The starting design is a nanobody modelled against a helical stretch of kinesin light chain from Pleosporales. All structures and binding outcomes here come from computation, not from measurement.

Target: MRALIWKCAITLFSDGRWKEAEDLFEQELQTRKRVLGDEHPHTLSSIGNLASTYGNQGRWKEAEELEVQVMEARKRVLGNEHPHTLTSIDNLA

Starting nanobody: QVQLVESGGGSVQAGGSLRLSCAASGSEISHLRVGWYRQAPGKQRELVAAILLSGRTFYADFVKGRFTISRDNAKNTVYLQMNSLKPEDTAVYYCKARDYRFGPDYRPDDYWGQGTQVTVSS

The two are predicted to dock like this:
Amino acid sequence: MRALIWKCAITLFSDGRWKEAEDLFEQELQTRKRVLGDEHPHTLSSIGNLASTYGNQGRWKEAEELEVQVMEARKRVLGNEHPHTLTSIDNLA
Amino acid sequence: QVQLVESGGGSVQAGGSLRLSCAASGSEISHLRVGWYRQAPGKQRELVAAILLSGRTFYADFVKGRFTISRDNAKNTVYLQMNSLKPEDTAVYYCKARDYRFGPDYRPDDYWGQGTQVTVSS
């Protein structure tokens, strides 16, 4: 079920249907927040997917806000020197 | 396409100040994330400071409040104000811009300036 929703969102994204992909990625995000928690790695990954969707819609500041949220959550959960934290900082800068 | 020109480097004594400028052309600086990086001899290039589209700023831990990054959209320029300079700050300083209009799955081009030398003597 969840893998199918993700595949549909990726297909829409690849076809340039950013708004429709956004709706599916947002559903994925809300579900993962409820089931896994706000700072779970998979929840953070869903935020990244949504950020990419916003970026391609020209909503660059909204995408940036989500990227900052991921980076800050990784700092709290994994520490400042963790490879995933460093990757988030690198993607932002 | 995007071109970056750094200026403002030079030699100063420890405790001194310098202001680096990164003038952009080929795109408006307001559409770009801009970062300052530095590379000392024999070391890897490292992030010093960045300014995001929103104007939010980030600094490496070693900056410890001594440097300030800022953006002037009218001049299409990003600045790095460097105060309380130490010999350890000696490096070539580069500005980097990334076009944010492409998402993480796209491979955006990074645009680098040629660098400006900062030398801090004891």

Numbering runs sequentially along each chain, with no antibody scheme. The binder's R33, in CDR1, forms salt bridges with target E64 and E67 and hydrogen bonds to the backbone of N91 and L92. CDR2 lies across target W60, E64, V68, M71 and L92, with its R56 paired to E72. In CDR3, Y100 and R101 rest on target W60, and K96 bonds to the backbone of A93.

Each variant is built on the reference, the best design up to that point, and compared with it. Replacements are always in the binder.

Q: Is Y100->F + D105->S predicted to be good or bad for binding?

A: Neither. Without its hydroxyl, the CDR3 ring at 100 only grazes target W60, and position 105 has no stable partner before or after. Binder D61 gains a hydrogen bond to target N80, but the reference stays.

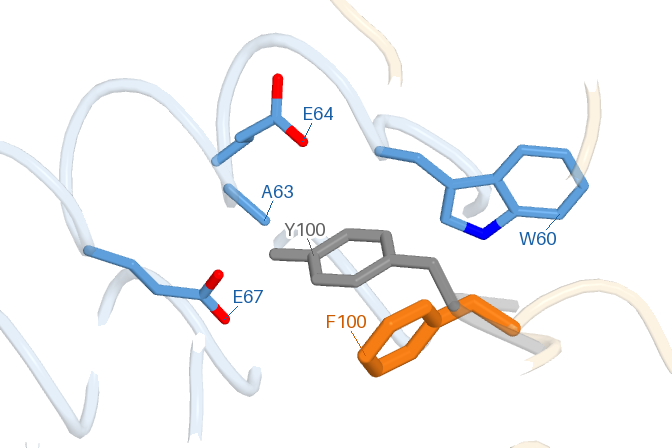
Y100->F near target W60, A63, E64 and E67, with the old side chain gray, the new one orange and target residues blue. Only one of the repeated predictions is pictured each time, with dashes for its possible hydrogen bonds; a bond that most other predictions lack is treated as absent in the text.

Q: Is the D105->Y variant predicted to be the better binder?

A: Yes. The aspartate had no lasting contact. In a shifted pose, the tyrosine lies against target S52, G55, N56, W60, A63 and E67, hydrogen bonding with N56 and E67. A large ring with a polar tip plausibly covers surface that aspartate or serine cannot. This becomes the reference.

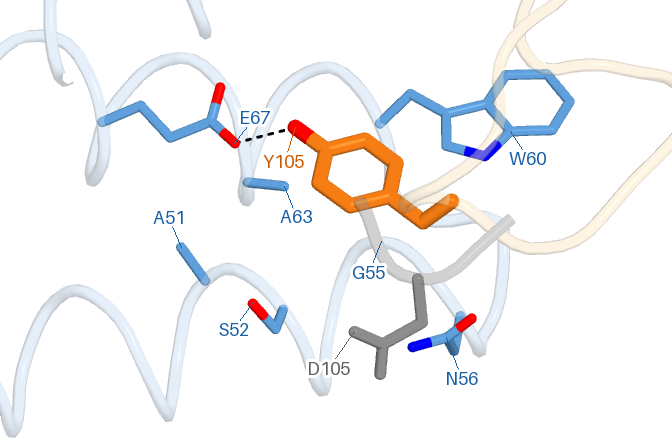
D105->Y near target S52, G55, N56, W60, A63 and E67, with the old binder laid onto the new pose.

Q: Would R33->N + L53->I + K96->R make the binder better?

A: Probably not; it looks far worse, with no reliable pose. Asparagine lacks the charge and reach for R33's salt bridges to target E64 and E67. L53's fit against W60 and K96's bond to A93 may also suffer, so the blame cannot be assigned.

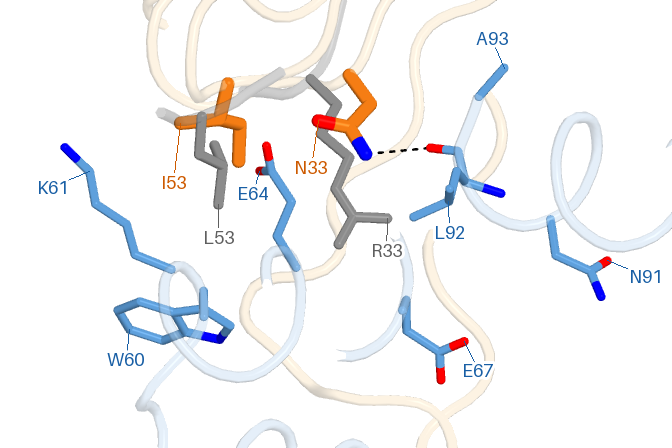
R33->N and L53->I near target W60, E64, E67, N91 and L92.

Q: Would L52->H + L53->I be expected to raise or lower binding?

A: Lower it sharply, and the model cannot place the binder with confidence. These CDR2 leucines sit against target E64, with L52 also on L92 and L53 on W60. A polar ring or a differently branched chain may spoil that fit.

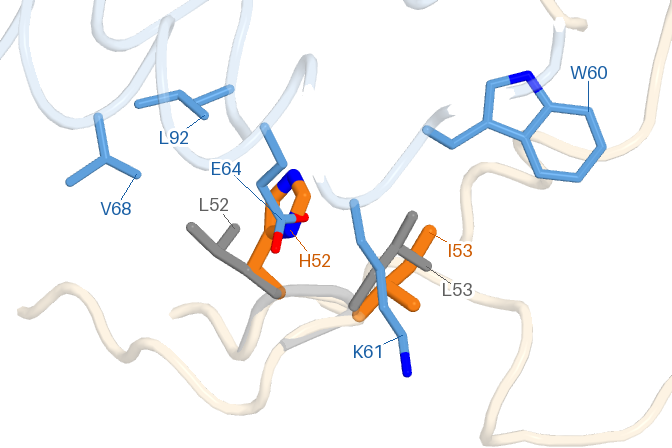
L52->H + L53->I near target W60, E64 and L92, laid onto the earlier pose.

Q: Does the model find R33->A + R98->H good or bad for binding?

A: Very bad, leaving no trustworthy pose. Alanine cannot make R33's salt bridges, and histidine may fall short of the backbone of target D90 and A93, where CDR3's R98 hydrogen bonds in the reference. Either loss could matter.

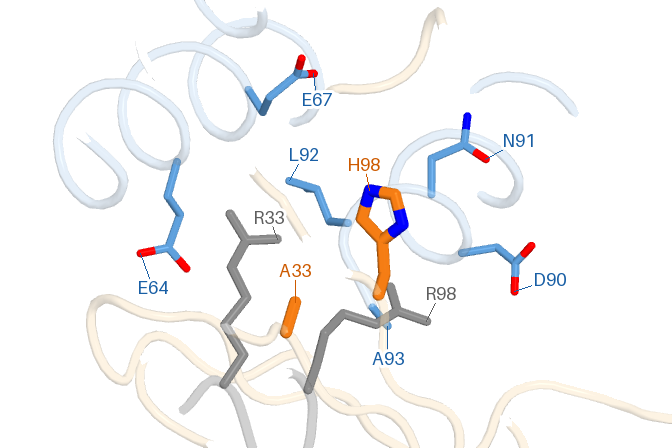
R33->A + R98->H near target E64, E67, D90 and A93.

Q: Is R101->V predicted to give the better binder?

A: No, a far worse one, whose placement is uncertain. R101 lies against target W60. Arginine's long chain and flat, charged tip suit a tryptophan ring, and short valine probably cannot substitute.

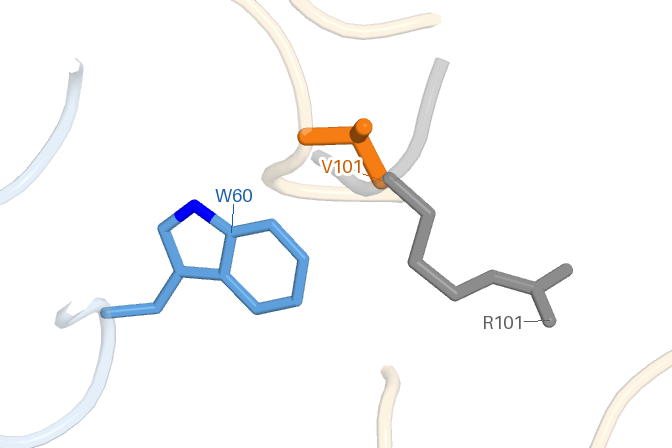
R101->V beside target W60, laid onto the earlier pose.

Q: Would K96->F improve the binder?

A: Probably not; it looks much worse, and no convincing complex emerges. K96 donates a hydrogen bond to the backbone of target A93. Phenylalanine's side chain cannot, and its bulk may also crowd the base of CDR3.

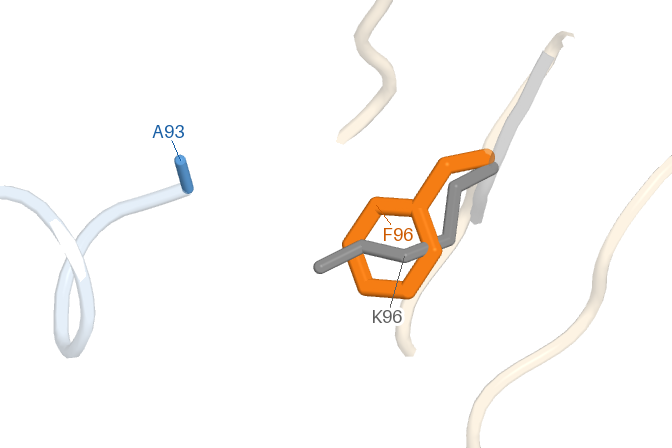
K96->F beside target A93, laid onto the earlier pose.

Q: Is R101->Y expected to raise or lower binding?

A: Lower it, though the drop is less severe than with valine. The pose is again unreliable. A ring might partly replace arginine's contact with target W60, but the two results suggest that length or charge matters too.

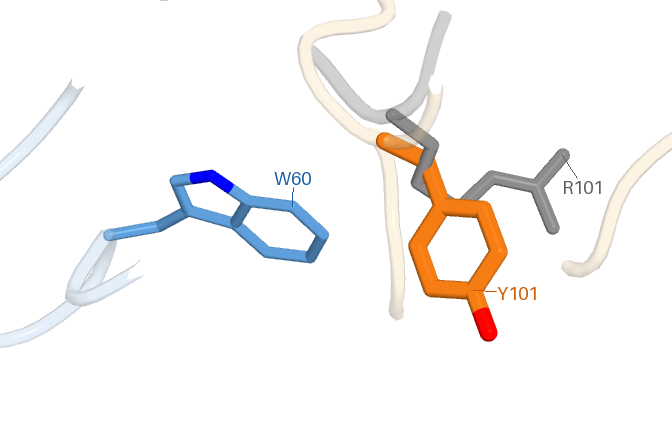
R101->Y beside target W60.

Q: Good or bad for predicted binding: R33->Y + L52->V + R101->I?

A: Very bad, with no dependable pose. The variant removes the charge facing target E64 and E67 and shortens the side chains against L92 and W60. Position 101 has already proved sensitive, but the effects cannot be separated.

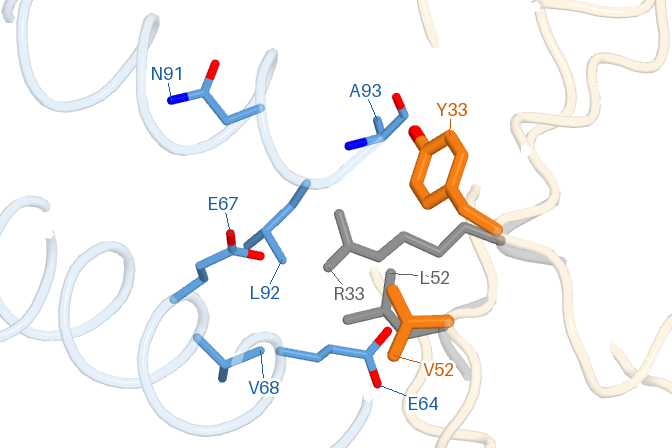
R33->Y and L52->V near target E64, E67 and L92, laid onto the earlier pose.

Q: Is the L52->F variant predicted to bind better?

A: No, far worse, and the model settles on no pose. L52 fits between target E64 and L92. Phenylalanine is also hydrophobic, so this spot seems to require leucine's size and shape.

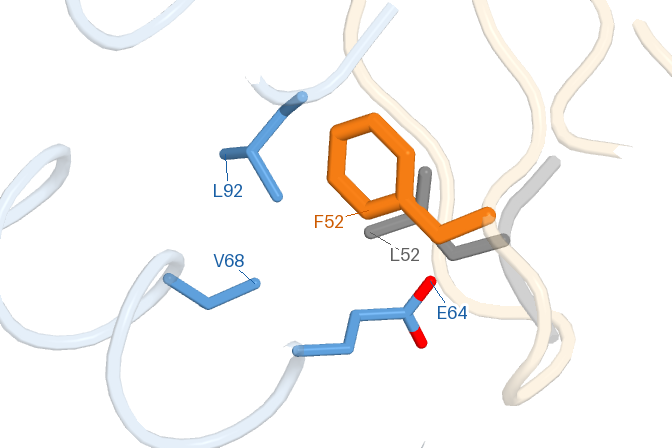
L52->F near target E64, V68 and L92.

Q: Would R98->Q + Y100->K + P104->N make a better binder?

A: Probably not; it looks far worse and has no credible placement. CDR3 gives up the arginine bonded to target D90 and A93, a ring on W60, and a proline that brushes N56 and may stiffen the loop. No single cause is isolated.

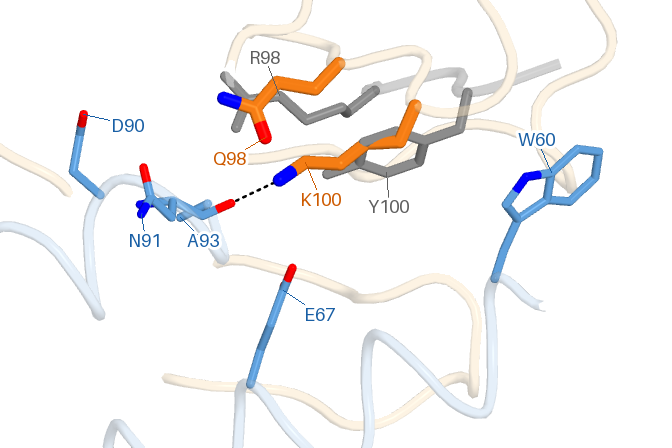
R98->Q and Y100->K near target W60, D90 and A93.

Q: Should L53->M + S54->D raise or lower computed binding?

A: Lower it greatly, leaving the pose in doubt. Both original residues hydrogen bond to target E64, and L53 also leans on W60. Aspartate brings a negative charge next to that glutamate, so repulsion is plausible, although methionine may contribute.

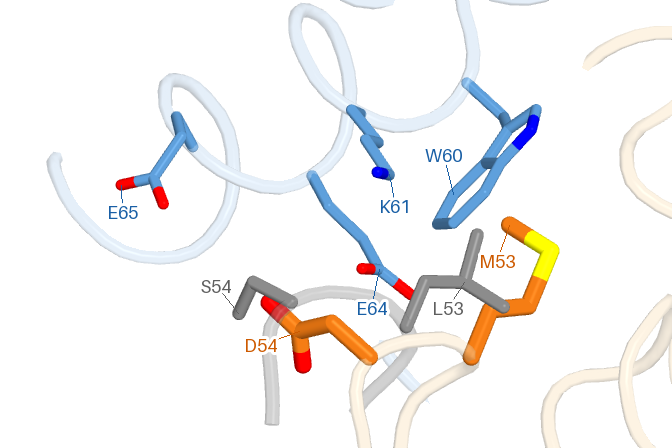
L53->M + S54->D near target W60, K61, E64 and E65.

Q: Is R33->H + R98->Y + P104->H modelled as good or bad for binding?

A: Very bad, without a reliable complex. Two arginines that reach target E64, E67 and the D90 to A93 backbone become rings with little or no charge, which probably cannot keep those bonds. The lost proline near N56 may add to the cost.

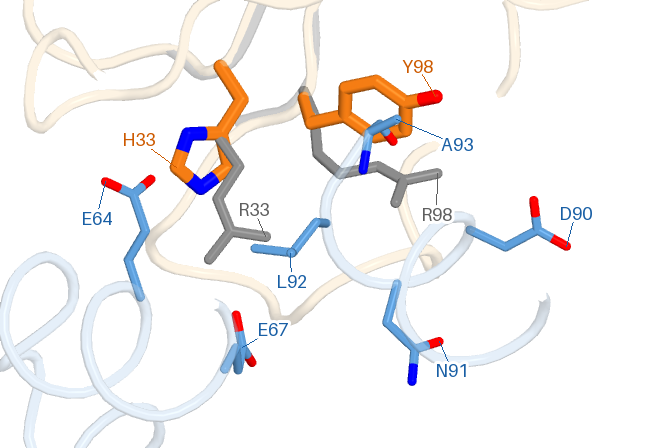
R33->H and R98->Y near target E64, E67, D90 and A93, laid onto the earlier pose.

Q: Is R98->K + G103->A predicted to be the better binder?

A: Yes. Lysine keeps the positive charge and lies against target N91, L92 and A93 in place of arginine's backbone bonds. A103 lightly touches N56 and may steady CDR3. Elsewhere, binder Y37 gains a bond to A93 and F58 regains contact with M71. The credit cannot be divided, and both replacements enter the reference.

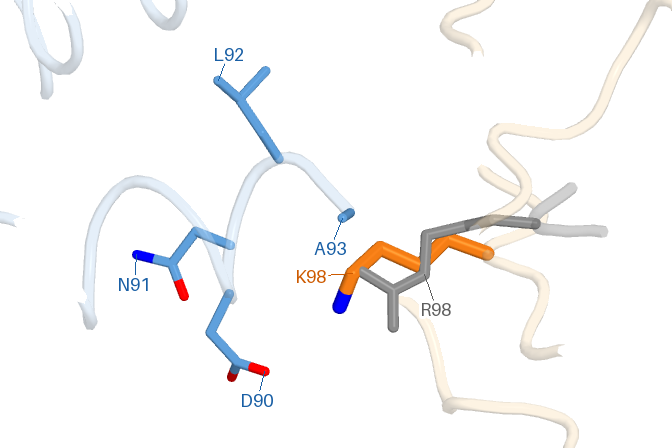
R98->K near target D90, N91, L92 and A93.

Q: Would P104->S make the binder better?

A: Probably not; it looks worse. Both residues merely brush target N56, but binder K98 loses N91, and Y105 loses target S14 and W18, its partners in the current reference. Proline likely helps by holding the loop's shape.

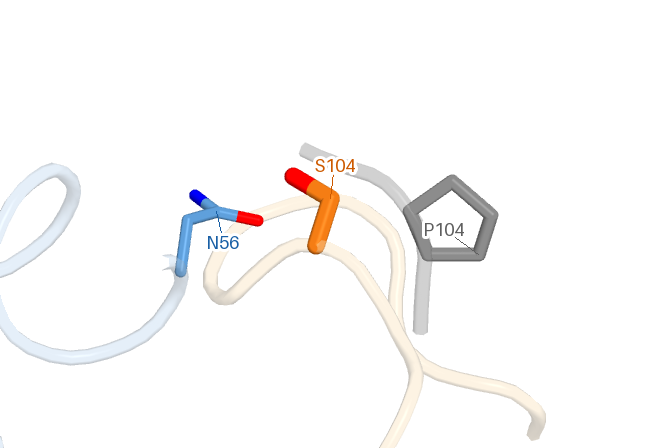
P104->S beside target N56.

Q: Would I29->V + F58->L + Y100->F be expected to raise or lower binding?

A: Raise it, most likely. CDR1 position 29 stays out of contact, and F100 keeps a ring on target W60. In CDR2, L58 retains M71 but gives up L92 and A93. Binder A50 gains A93, while Y37, K96 and K98 each lose a contact. These contacts do not explain the gain. All three replacements join the reference.

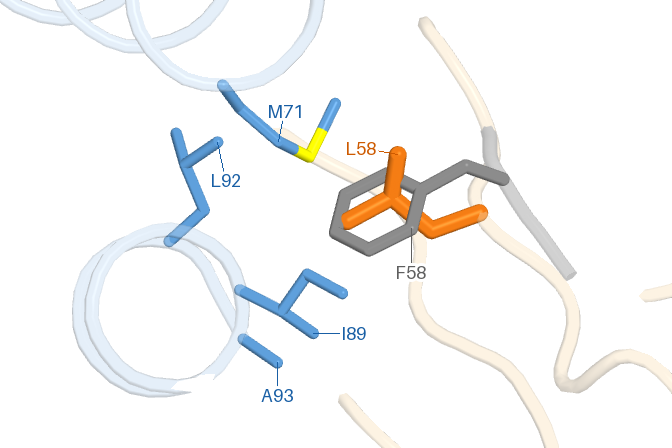
F58->L near target M71, I89, L92 and A93.

Q: Is F100->G + Y105->F predicted to be good or bad for binding?

A: Bad. Glycine leaves target W60, and the pose shifts. The ring at 105 trades target W18 and a backbone bond to N56 for I10 and F13, while binder R33 loses both salt bridges. A few new contacts apparently do not compensate.

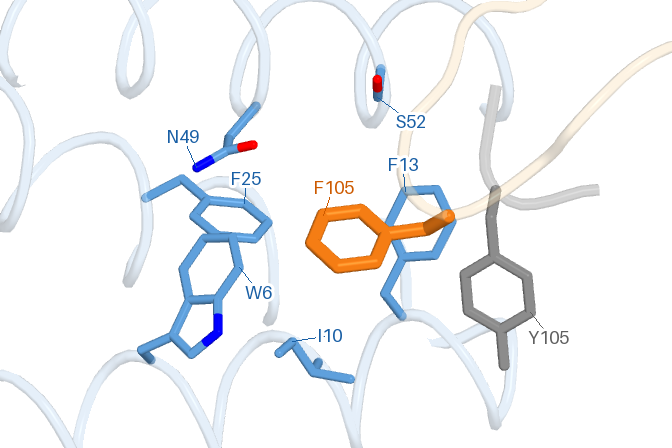
Y105->F near target W6, I10 and F13, with the old binder laid onto the new pose.

Q: Is the L58->Q + F100->M variant predicted to bind better?

A: No, far worse, with no pose to trust. Glutamine puts a polar group against target M71, and methionine replaces the ring on W60. Either could weaken the hydrophobic contact.

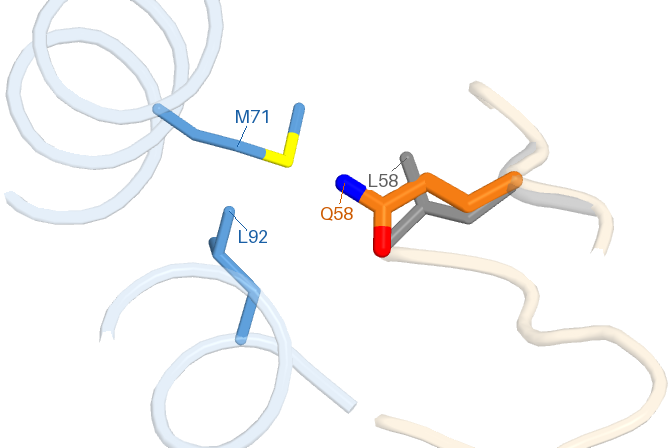
L58->Q near target M71 and L92, laid onto the earlier pose.

The best design overall carries I29->V + F58->L + R98->K + Y100->F + G103->A + D105->Y. It is predicted to bind far better than the start, with moderate confidence in the interface.

Final nanobody: QVQLVESGGGSVQAGGSLRLSCAASGSEVSHLRVGWYRQAPGKQRELVAAILLSGRTLYADFVKGRFTISRDNAKNTVYLQMNSLKPEDTAVYYCKAKDFRFAPYYRPDDYWGQGTQVTVSS

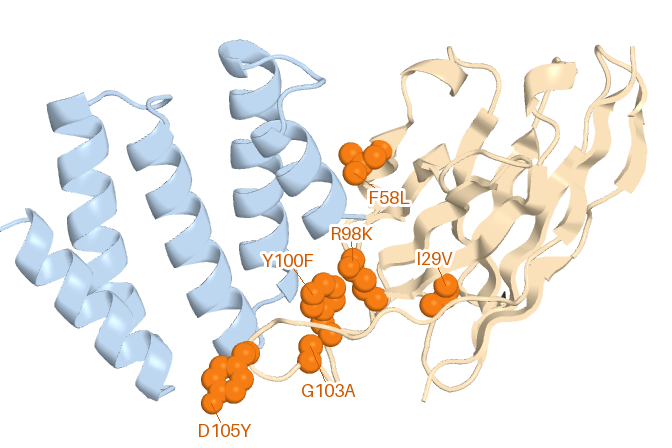
The whole final complex, with the target pale blue, the binder pale orange and side chains that differ from the start as orange spheres.

The predictions favor a binder that meets the target's acidic helix with positive charge: R33 facing E64 and E67, and R56 facing E72. R33 was only ever replaced alongside other residues, but always at a large predicted cost. They also favor leucines at 52 and 53, serine at 54 bonding to E64, and a hydrophobic residue at 58 on M71. Lysines at 96 and 98 meet A93, the last residue of this target sequence, which could look different in a longer protein.

Around target W60, the predictions favor arginine at 101 and an aromatic ring at 100, with proline at 104 probably shaping the loop. Tyrosine at 105 is the one gain traced to a single replacement. In the final model it rests on target W18, while its neighbor Y106 covers G55, W60, A63 and E67.

The clearest things to avoid are phenylalanine at 52 or 96 and the loss of R101 or P104. On weaker evidence from combined replacements, the predictions also discourage an acid beside target E64 and a polar side chain against M71.